The target is a phage protein from Bacillales, possibly just one domain of it: MAVAELIGGLLEGILMSFPSKKNRTINNKFRLLRKESWYKEKYSALIQMNHSVRGFVEQTEIENILKDPEATKKFQIEFEKVLKKEDL

The starting binder is a nanobody of 118 residues: QVQLVESGGGLVQAGGSLRLSCVVSGSAFNVLRLGWYRQAPGKQRELVAAISSNGRLYYVDSVKGRFTISKDNAKKTVYLQMNSLKPEDTADYFCNLFYEDRGLRLVWGQGTQVTVSS

Predicted structure:
């Protein structure tokens, strides 16, 4: 899901909340995960709001991981551990 | 932060040998795999050789018996000895490190070009 960004001169004079570079990076990693059938068919978007889940995803090189089947399997295992710890 | 720097590529005649080196800088926790990949023009990047955390070795069929992956922990260096080189081995060669540090990290070097002339 694309995050809506508001860009314009009018908004620069109003303190508008924009996604930070950190949050855009994390959101992009979730976008890549949601393209995977094993992910989108099993996990709701609500887990992506959890700070521990976001932290784990932030610290993981998702684009590189998803291109490597062995690394993807390891990610699936570790991701489930994070979800279980967070009672999700 | 972990960085990988490859060296040892170059131009070599078919039948010749090269040794690629990959120096690992920084601290890598819980290393899961060290590997060498290659990418020829117009082709997908492919895994050539790897060392798993338990010491198990992998080689793609086309290089078995000709290439040897090894490591020197004291020098924090991974090697790829390439013997009996063929023009088909011409590619950009990349070192790769898969490790765990709070999340999962999969780090690439910049690559070193190997060109095998007939």
């Amino acid at each position: 899901m694309a995050v809506a960004e508001l860009i314009g001169g009018l908004l620069e004079g109003i303190l508008m909340s924009f996604p930070s570079k950190k949050n855009r990076t994390i959101n992009n990693k979730f976008r890549l995960l949601r393209k995977e059938s094993w992910y989108k068919e099993k996990y709701s978007a609500l887990i992506q709001m959890n700070h521990s889940v976001r932290g784990f995803v932030e610290q993981t090189e998702i684009e590189n991981i998803l291109k490597d089947p062995e690394a993807t399997k390891k990610f699936q295992i570790e991701f489930e551990k994070v979800l279980k710890k967070e009672d999700l | 932060q972990v960085q990988l720097v490859e060296s040892g590529g170059g131009l070599v005649q078919a039948g010749g040998s090269l040794r690629l080196s990959c120096v690992v800088s920084g601290s890598a926790f819980n290393v899961l795999r060290l590997g060498w990949y290659r990418q020829a023009p117009g082709k997908q990047r492919e895994l050539v050789a790897a060392i798993s955390s338990n010491g198990r070795l992998y080689y793609v069929d086309s290089v078995k018996g000709r290439f040897t992956i090894s490591k020197d922990n004291a020098k924090k260096t991974v090697y790829l000895q390439m013997n009996s080189l063929k023009p088909e081995d011409t590619a950009d060669y990349f070192c790769n490190l898969f490790y765990e540090d709070r999340g999962l990290r999969l780090v690439w070097g910049q690559g070193t070009q190997v060109t095998v002339s007939s």

The site is mostly helical, with Thr60, Glu61 and Asp68 in loops. It combines acidic residues (Glu61, Asp68, Glu70, Glu78) with a nonpolar patch (Ile65, Ala71, Phe75) and Lys74. The binder meets it mainly through CDR3, with Leu32 and Arg33 from CDR1 and Tyr37 from the framework. Numbering runs sequentially along each chain, without an antibody scheme.

All structures, and all verdicts on whether binding rises, falls or holds, come from computation rather than measurement. Each trial mutates the binder and is compared with the template, the best design up to that point.

Trial 1 makes R33E, G103R and L104R. Binder Arg33 forms salt bridges with target Asp68 and Glu70, and Gly103 grazes target Phe56, Gln59 and Thr60. Leu104 lies against target Thr60, Lys74 and Phe75, and its backbone hydrogen-bonds to Thr60 and Glu61. One would expect this variant to bind far more weakly than the template. It has no reliable modelled position, but an acid facing acids and a charge on a nonpolar patch are both plausible causes.

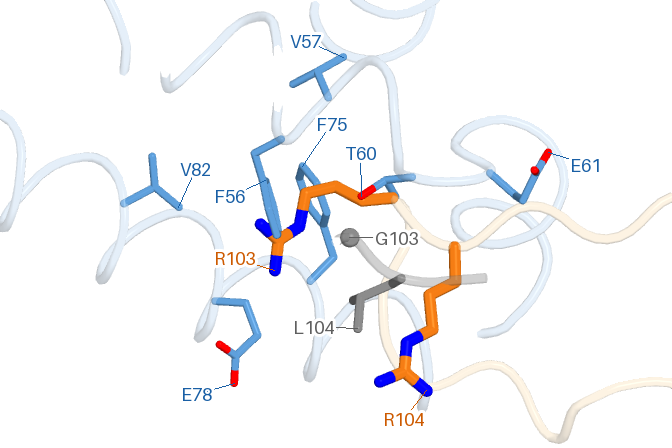
L104R and G103R overlaid on the template's pose, with old side chains gray, new ones orange and target residues, including Thr60, Glu61 and Phe75, blue. In every panel, a dashed line is a polar contact in that particular model; some don't hold up in repeat predictions, and the text doesn't count them.

Trial 2 makes R105S and L106P. Binder Arg105 hydrogen-bonds to target Gln59, and Leu106 rests on target Asn64 and Ile65. Here is the prediction: the variant binds much worse, and its placement is uncertain. Proline lacks a backbone NH and restricts the chain, so it may distort CDR3, though the serine's share is unknown.

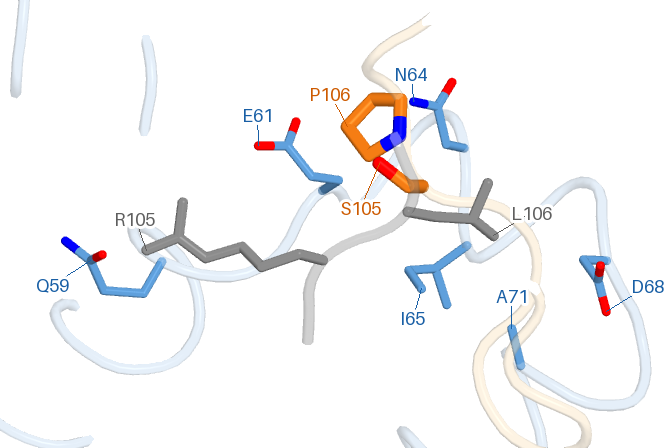
L106P and R105S overlaid on the template's pose, by target Gln59, Asn64 and Ile65.

Trial 3 makes F98D and L104W. Binder Phe98 sits against target Ile65, Ala71 and Lys74, and Leu104 against Thr60, Lys74 and Phe75. Applied to the template, the pair is predicted to disfavor binding strongly. No dependable complex emerges. Aspartate would be costly to bury, and tryptophan may be too large for the leucine's space.

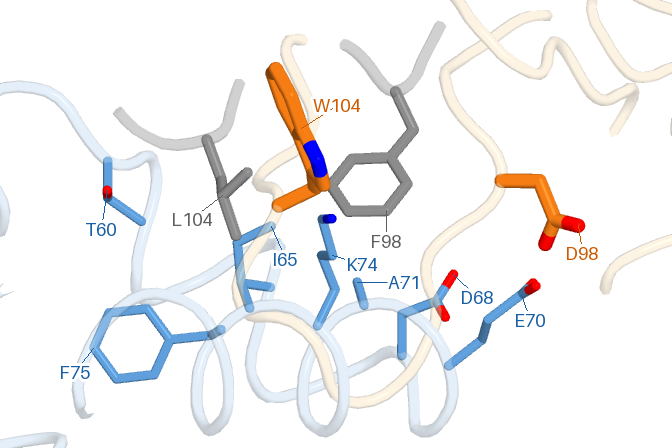
L104W and F98D overlaid on the template's pose, by target Ile65, Ala71, Lys74 and Phe75.

Trial 4 makes L32Y and S52Y. Binder Leu32 leans on target Lys74, while Ser52, in CDR2, has no lasting contact. One would expect the variant to bind far more tightly, and it becomes the template. Tyr32 stays against Lys74, Tyr52 touches and hydrogen-bonds to target Glu70, and binder Leu104 now reaches target Glu78. The longer side chain at 52 probably helps by bringing CDR2 into the interface, although Tyr32 may also contribute.

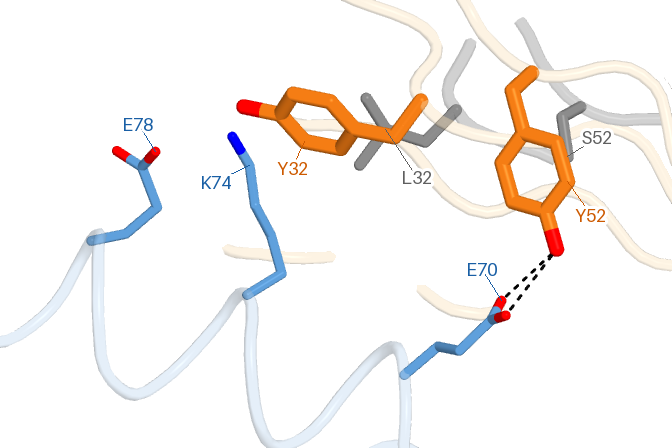
L32Y and S52Y with target Glu70, Lys74 and Glu78.

Trial 5 makes R33N, F98L and R105N. Binder Arg33 pairs with target Asp68 and Glu70, and Phe98 covers Ile65, Ala71 and Lys74. Arg105 bonds to target Gln59 and, in this template, also forms a salt bridge with Glu61. The forecast is much worse binding, with no trustworthy pose. Lost charge pairing and a smaller nonpolar side chain could each be responsible.

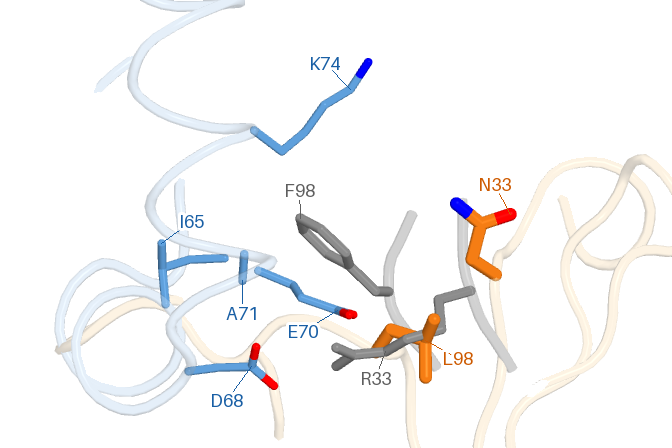
R33N and F98L overlaid on the template's pose, by target Ile65, Asp68, Glu70 and Ala71.

Trial 6 makes R102Y and R105K. Binder Arg102 lies along target Gln59, and Arg105 engages both Gln59 and Glu61. These mutations are predicted to disfavor binding. Tyr102 still touches Gln59, and binder Leu104 adds contact with target Ile65. Lys105 keeps the hydrogen bonds and still touches Glu61, but without the salt bridge. Less positive charge near an acidic site may matter, though the contacts do not settle the cause.

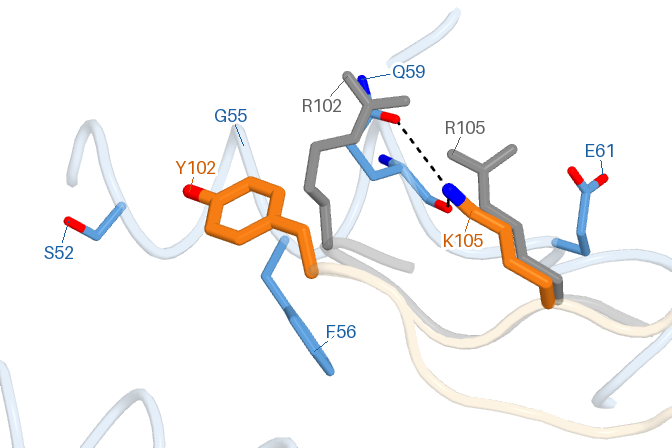
R105K and R102Y with target Phe56, Gln59 and Glu61.

Trial 7 makes F29S, D101S and R105G. Binder Phe29 has no stable target contact, Asp101 only brushes target Gln59, and Arg105 bonds to Gln59 and Glu61. The variant is expected to bind more tightly, and all three mutations are carried forward. Neither serine holds a contact, Gly105 just skims Glu61, and binder Leu104 gains target Ile65. Arg105's bonds are evidently dispensable here. The contacts hardly explain the gain; perhaps removing Asp101 eases repulsion, or glycine lets the loop settle.

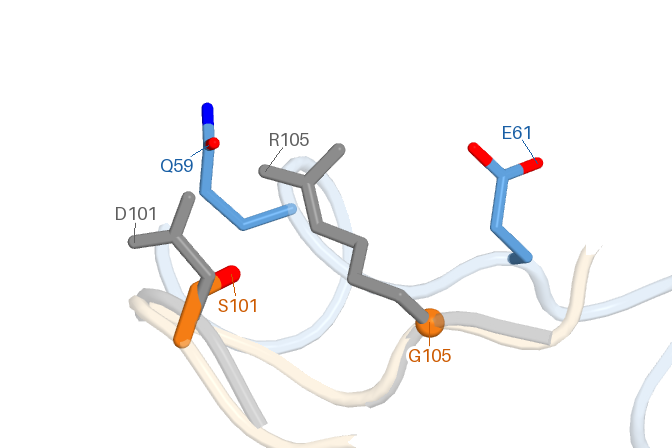
R105G and D101S with target Gln59 and Glu61.

Trial 8 makes Y52E and G105D. Binder Tyr52 hydrogen-bonds to target Glu70, and Gly105 sits at the edge of target Glu61. The computed verdict is far weaker binding, and the binder cannot be placed reliably. Each mutation puts a carboxylate where it would face another, so repulsion is the likely reason.

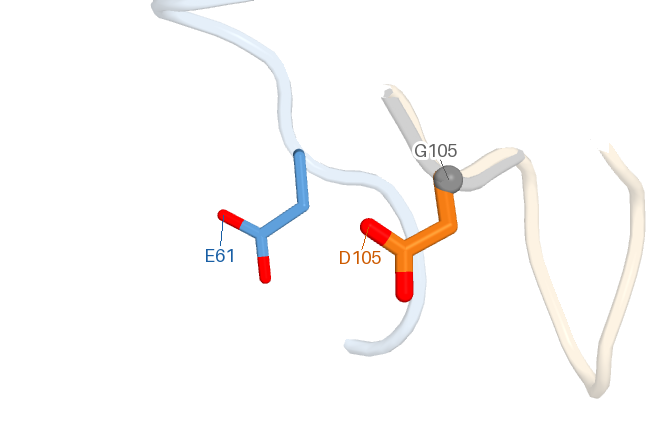
G105D with target Glu61.

Trial 9 makes Y32T, F98M and G103F. Binder Tyr32 rests on target Lys74, Phe98 on Ile65, Ala71 and Lys74, and Gly103 passes close to Phe56, Gln59 and Thr60. Together the mutations are predicted to disfavor binding heavily, leaving the pose unresolved. Two rings disappear from around Lys74, and a new one appears where there may be little room.

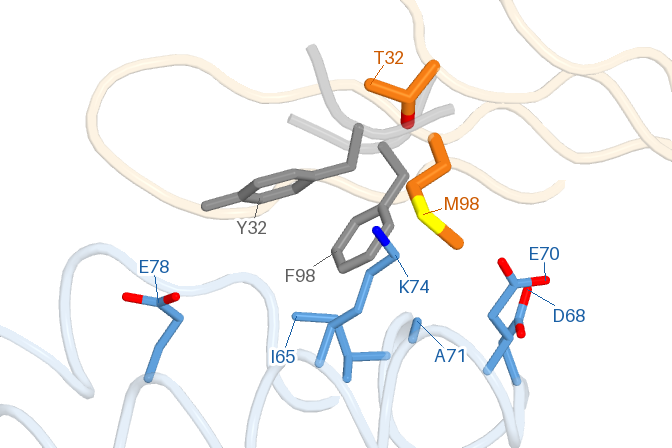
F98M and Y32T with target Ile65, Ala71 and Lys74.

Trial 10 makes Y58R and E100K. Binder Tyr58, in CDR2, makes no persistent contact, and Glu100 sits near the like charge of target Glu78. One would expect tighter binding from this variant, which takes over as the template. Arg58 forms a salt bridge with target Glu70, and Lys100 lies against Glu78 and forms another, although binder Tyr37 loses its hydrogen bond to target Asp68. Better charge matching is the probable cause, with repulsion at 100 turned into attraction, but the credit cannot be divided.

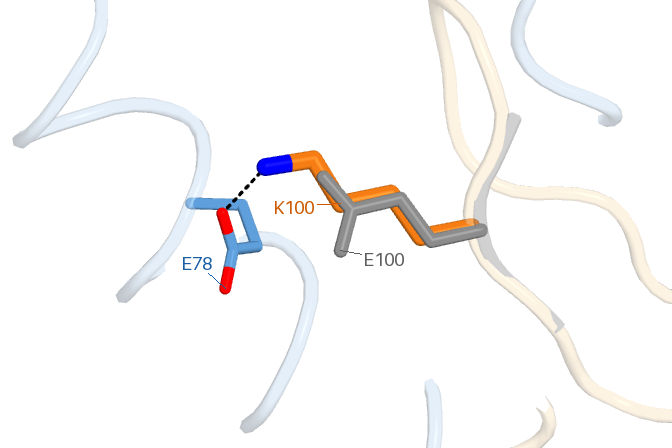
E100K with target Glu78.

Trial 11 makes R33I and L104G. Binder Arg33 bridges target Asp68 and Glu70. Leu104 now lies against target Lys74, Phe75 and Glu78, with its backbone bonded to Thr60 and Glu61. The prediction is much poorer binding, with no well-defined complex. Isoleucine cannot pair with the acids, and glycine would presumably leave a gap beside Phe75.

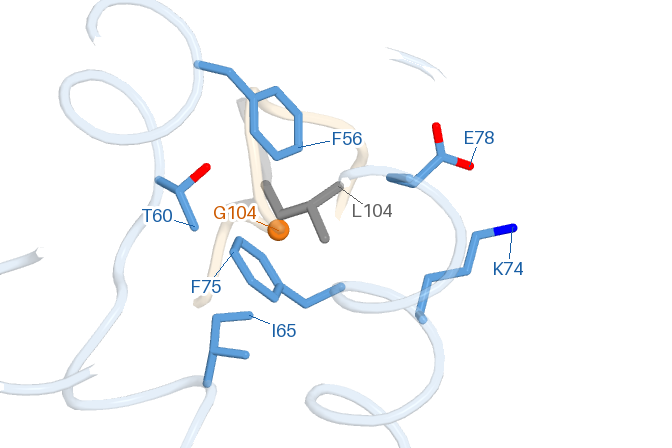
L104G overlaid on the template's pose, by target Lys74, Phe75 and Glu78.

Trial 12 makes Y32R, Y52N and G103S. Binder Tyr32 contacts target Lys74, Tyr52 bonds to Glu70, and Gly103 lightly meets Phe56, Gln59 and Thr60. In the model these changes strongly disfavor binding, and the pose is doubtful. Arginine may repel Lys74, asparagine may fall short of Glu70, and even serine could hinder a backbone shape that glycine allows.

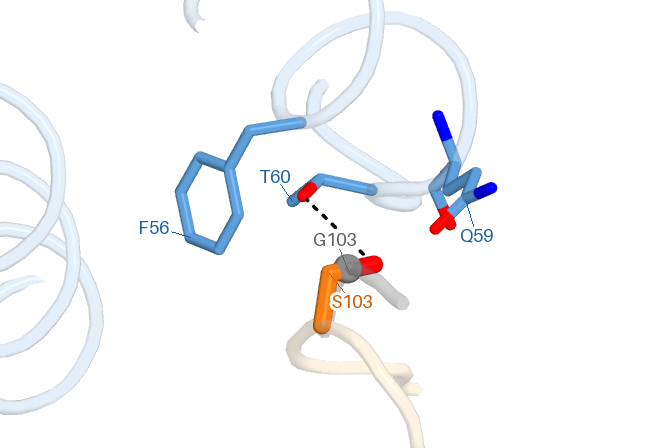
G103S with target Phe56, Gln59 and Thr60.

Trial 13 makes F98Q and R102I. Binder Phe98 covers target Ile65, Ala71 and Lys74, and Arg102 runs alongside Gln59. One would expect far weaker binding, and no convincing placement is found. The swaps put a polar group on a nonpolar surface and a nonpolar group beside a polar residue, and either mismatch could hurt.

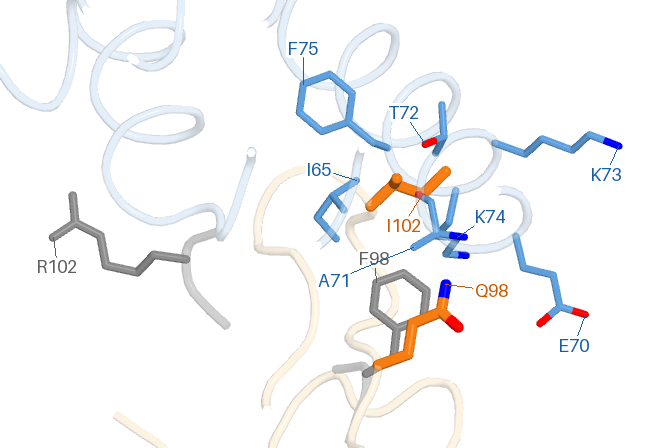
F98Q and R102I overlaid on the template's pose, by target Ile65, Ala71 and Lys74.

Trial 14 makes R33S and Y52F. Binder Arg33 pairs with target Asp68 and Glu70, and Tyr52 hydrogen-bonds to Glu70. The predicted result is much worse binding. Neither new residue keeps a steady contact. Binder Leu104 also trades side-chain contact with target Lys74 for Thr60, and Leu106 loses its contact with Asp68. Serine is short and uncharged, and phenylalanine lacks the hydroxyl, so the hold on this acidic pair probably loosens.

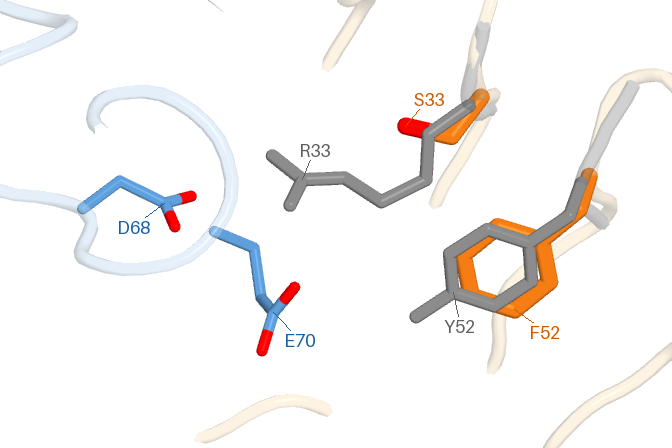
R33S and Y52F with target Asp68 and Glu70.

Trial 15 makes R33K and R102S. Binder Arg33 reaches both target Asp68 and Glu70, while Arg102 touches Gln59. Applied to the template, the pair is computed to disfavor binding. Lys33 bridges only to Glu70, binder Arg58 loses its own salt bridge there, and Ser102 still touches Gln59. Arginine's broad guanidinium group seems better able than lysine's amine to span both acids, though the charge lost at 102 may also count.

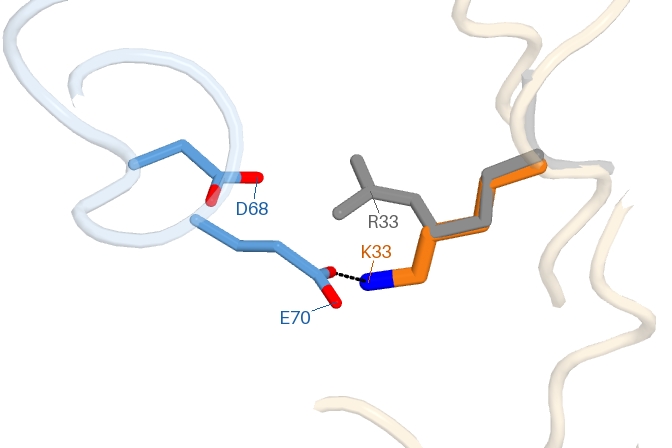
R33K with target Asp68 and Glu70.

Trial 16 makes R102K and G105R. Binder Arg102 lies against target Gln59, and Gly105 scarcely reaches Glu61. One would expect the variant to bind more weakly. Lys102 keeps the Gln59 contact, and Arg105 regains a salt bridge with Glu61, so the contacts do not account for the decline. As in trial 7, the design with glycine at 105 ranks above the one with arginine, though neither comparison isolates that position.

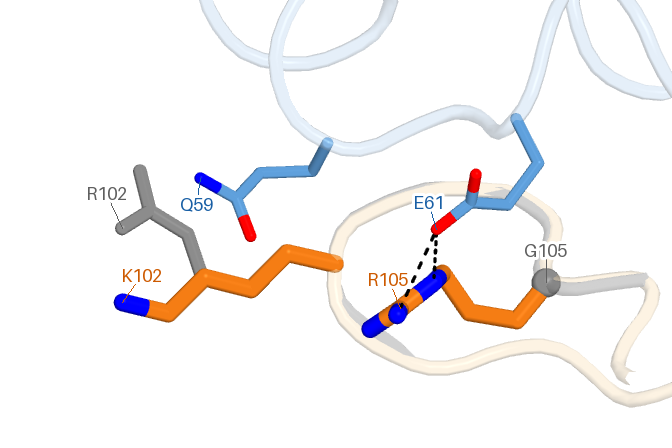
R102K and G105R with target Gln59 and Glu61.

Trial 17 makes L104I and L106V. Binder Leu104 meets target Lys74, Phe75 and Glu78, and Leu106 meets Asn64, Ile65 and Asp68; both also make backbone hydrogen bonds. Modelled binding comes out far worse. The backbone bonds survive, but Ile104 exchanges Lys74 for Ile65, and Val106 no longer reaches Asp68. Binder Phe98 shifts from target Ile65 to Glu70, while Tyr37 and Asn96 gain hydrogen bonds to Asp68. Branching next to the backbone probably disturbs the nonpolar fit, so even conservative swaps can be costly.

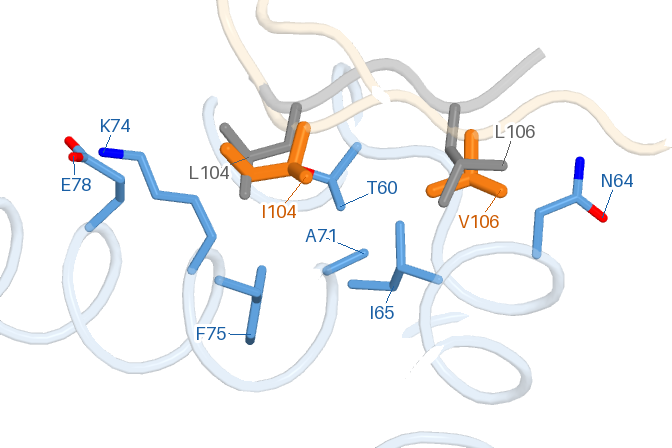
L104I and L106V with target Asn64, Ile65, Lys74 and Phe75.

Trial 18 makes Y32D, R33Y and G105F. Binder Tyr32 lies on target Lys74, Arg33 pairs with Asp68 and Glu70, and Gly105 grazes Glu61. The set is predicted to disfavor binding sharply. Asp32 forms a salt bridge with Lys74, Tyr33 hydrogen-bonds to Asp68 and touches Glu70 and Lys74, and Phe105 rests on Glu61. Binder Tyr37 regains its bond to Asp68, and Leu104 gains target Phe56 but loses Lys74. These new contacts apparently fail to make up for what is given up, notably Arg33's salt bridges.

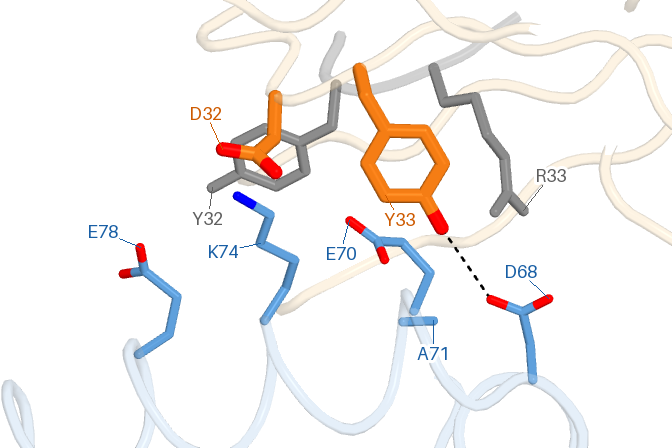
R33Y and Y32D with target Asp68, Glu70 and Lys74.

Trial 19 makes Y32E, G103Y and L104Y. Binder Tyr32 touches target Lys74, Gly103 skirts Phe56, Gln59 and Thr60, and Leu104 fits against Lys74, Phe75 and Glu78. One would expect far weaker binding, and the model offers no secure pose. Adjacent tyrosines may overcrowd CDR3, and Glu32 adds negative charge near an already acidic site.

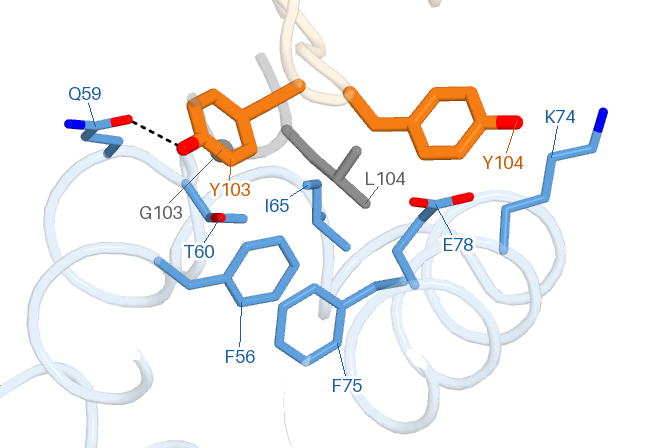
L104Y and G103Y overlaid on the template's pose, by target Phe56, Thr60, Lys74 and Phe75.

The best design overall is the one from trial 10, carrying F29S, L32Y, S52Y, Y58R, E100K, D101S and R105G. It is predicted to bind far better than the start, and its interface is modelled with confidence. Its sequence is: QVQLVESGGGLVQAGGSLRLSCVVSGSASNVYRLGWYRQAPGKQRELVAAIYSNGRLRYVDSVKGRFTISKDNAKKTVYLQMNSLKPEDTADYFCNLFYKSRGLGLVWGQGTQVTVSS

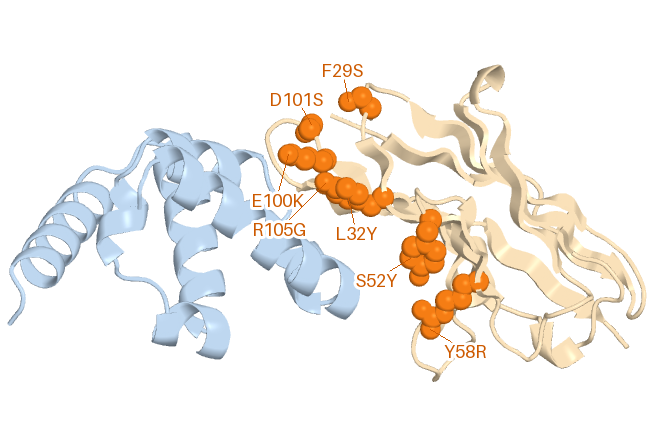
The whole final complex, with the target pale blue, the binder pale orange and side chains that differ from the start as orange spheres.

Because the mutations always come in groups, each preference is an inference. The predictions favor a binder that answers the target's acids with positive charge and hydrogen-bond donors: Arg33 spanning target Asp68 and Glu70, Tyr52 and Arg58 also on Glu70, and Lys100 on Glu78. They favor a closely fitted nonpolar core, with binder Phe98 on target Ile65, Ala71 and Lys74, Tyr32 on Lys74, Leu104 against Phe75, and Leu106 against Asn64 and Ile65. The CDR3 backbone at 104 and 106 should remain able to hydrogen-bond to target Thr60, Glu61 and Asn64, with arginine kept at 102 and glycine at 103 and 105.

The predictions argue against acids facing the target's acids, against replacing binder Arg33 or Phe98, and against bulk at 103 or a different shape at 104 and 106. An added salt bridge is no guarantee of better predicted binding, especially if it comes at the expense of these anchors.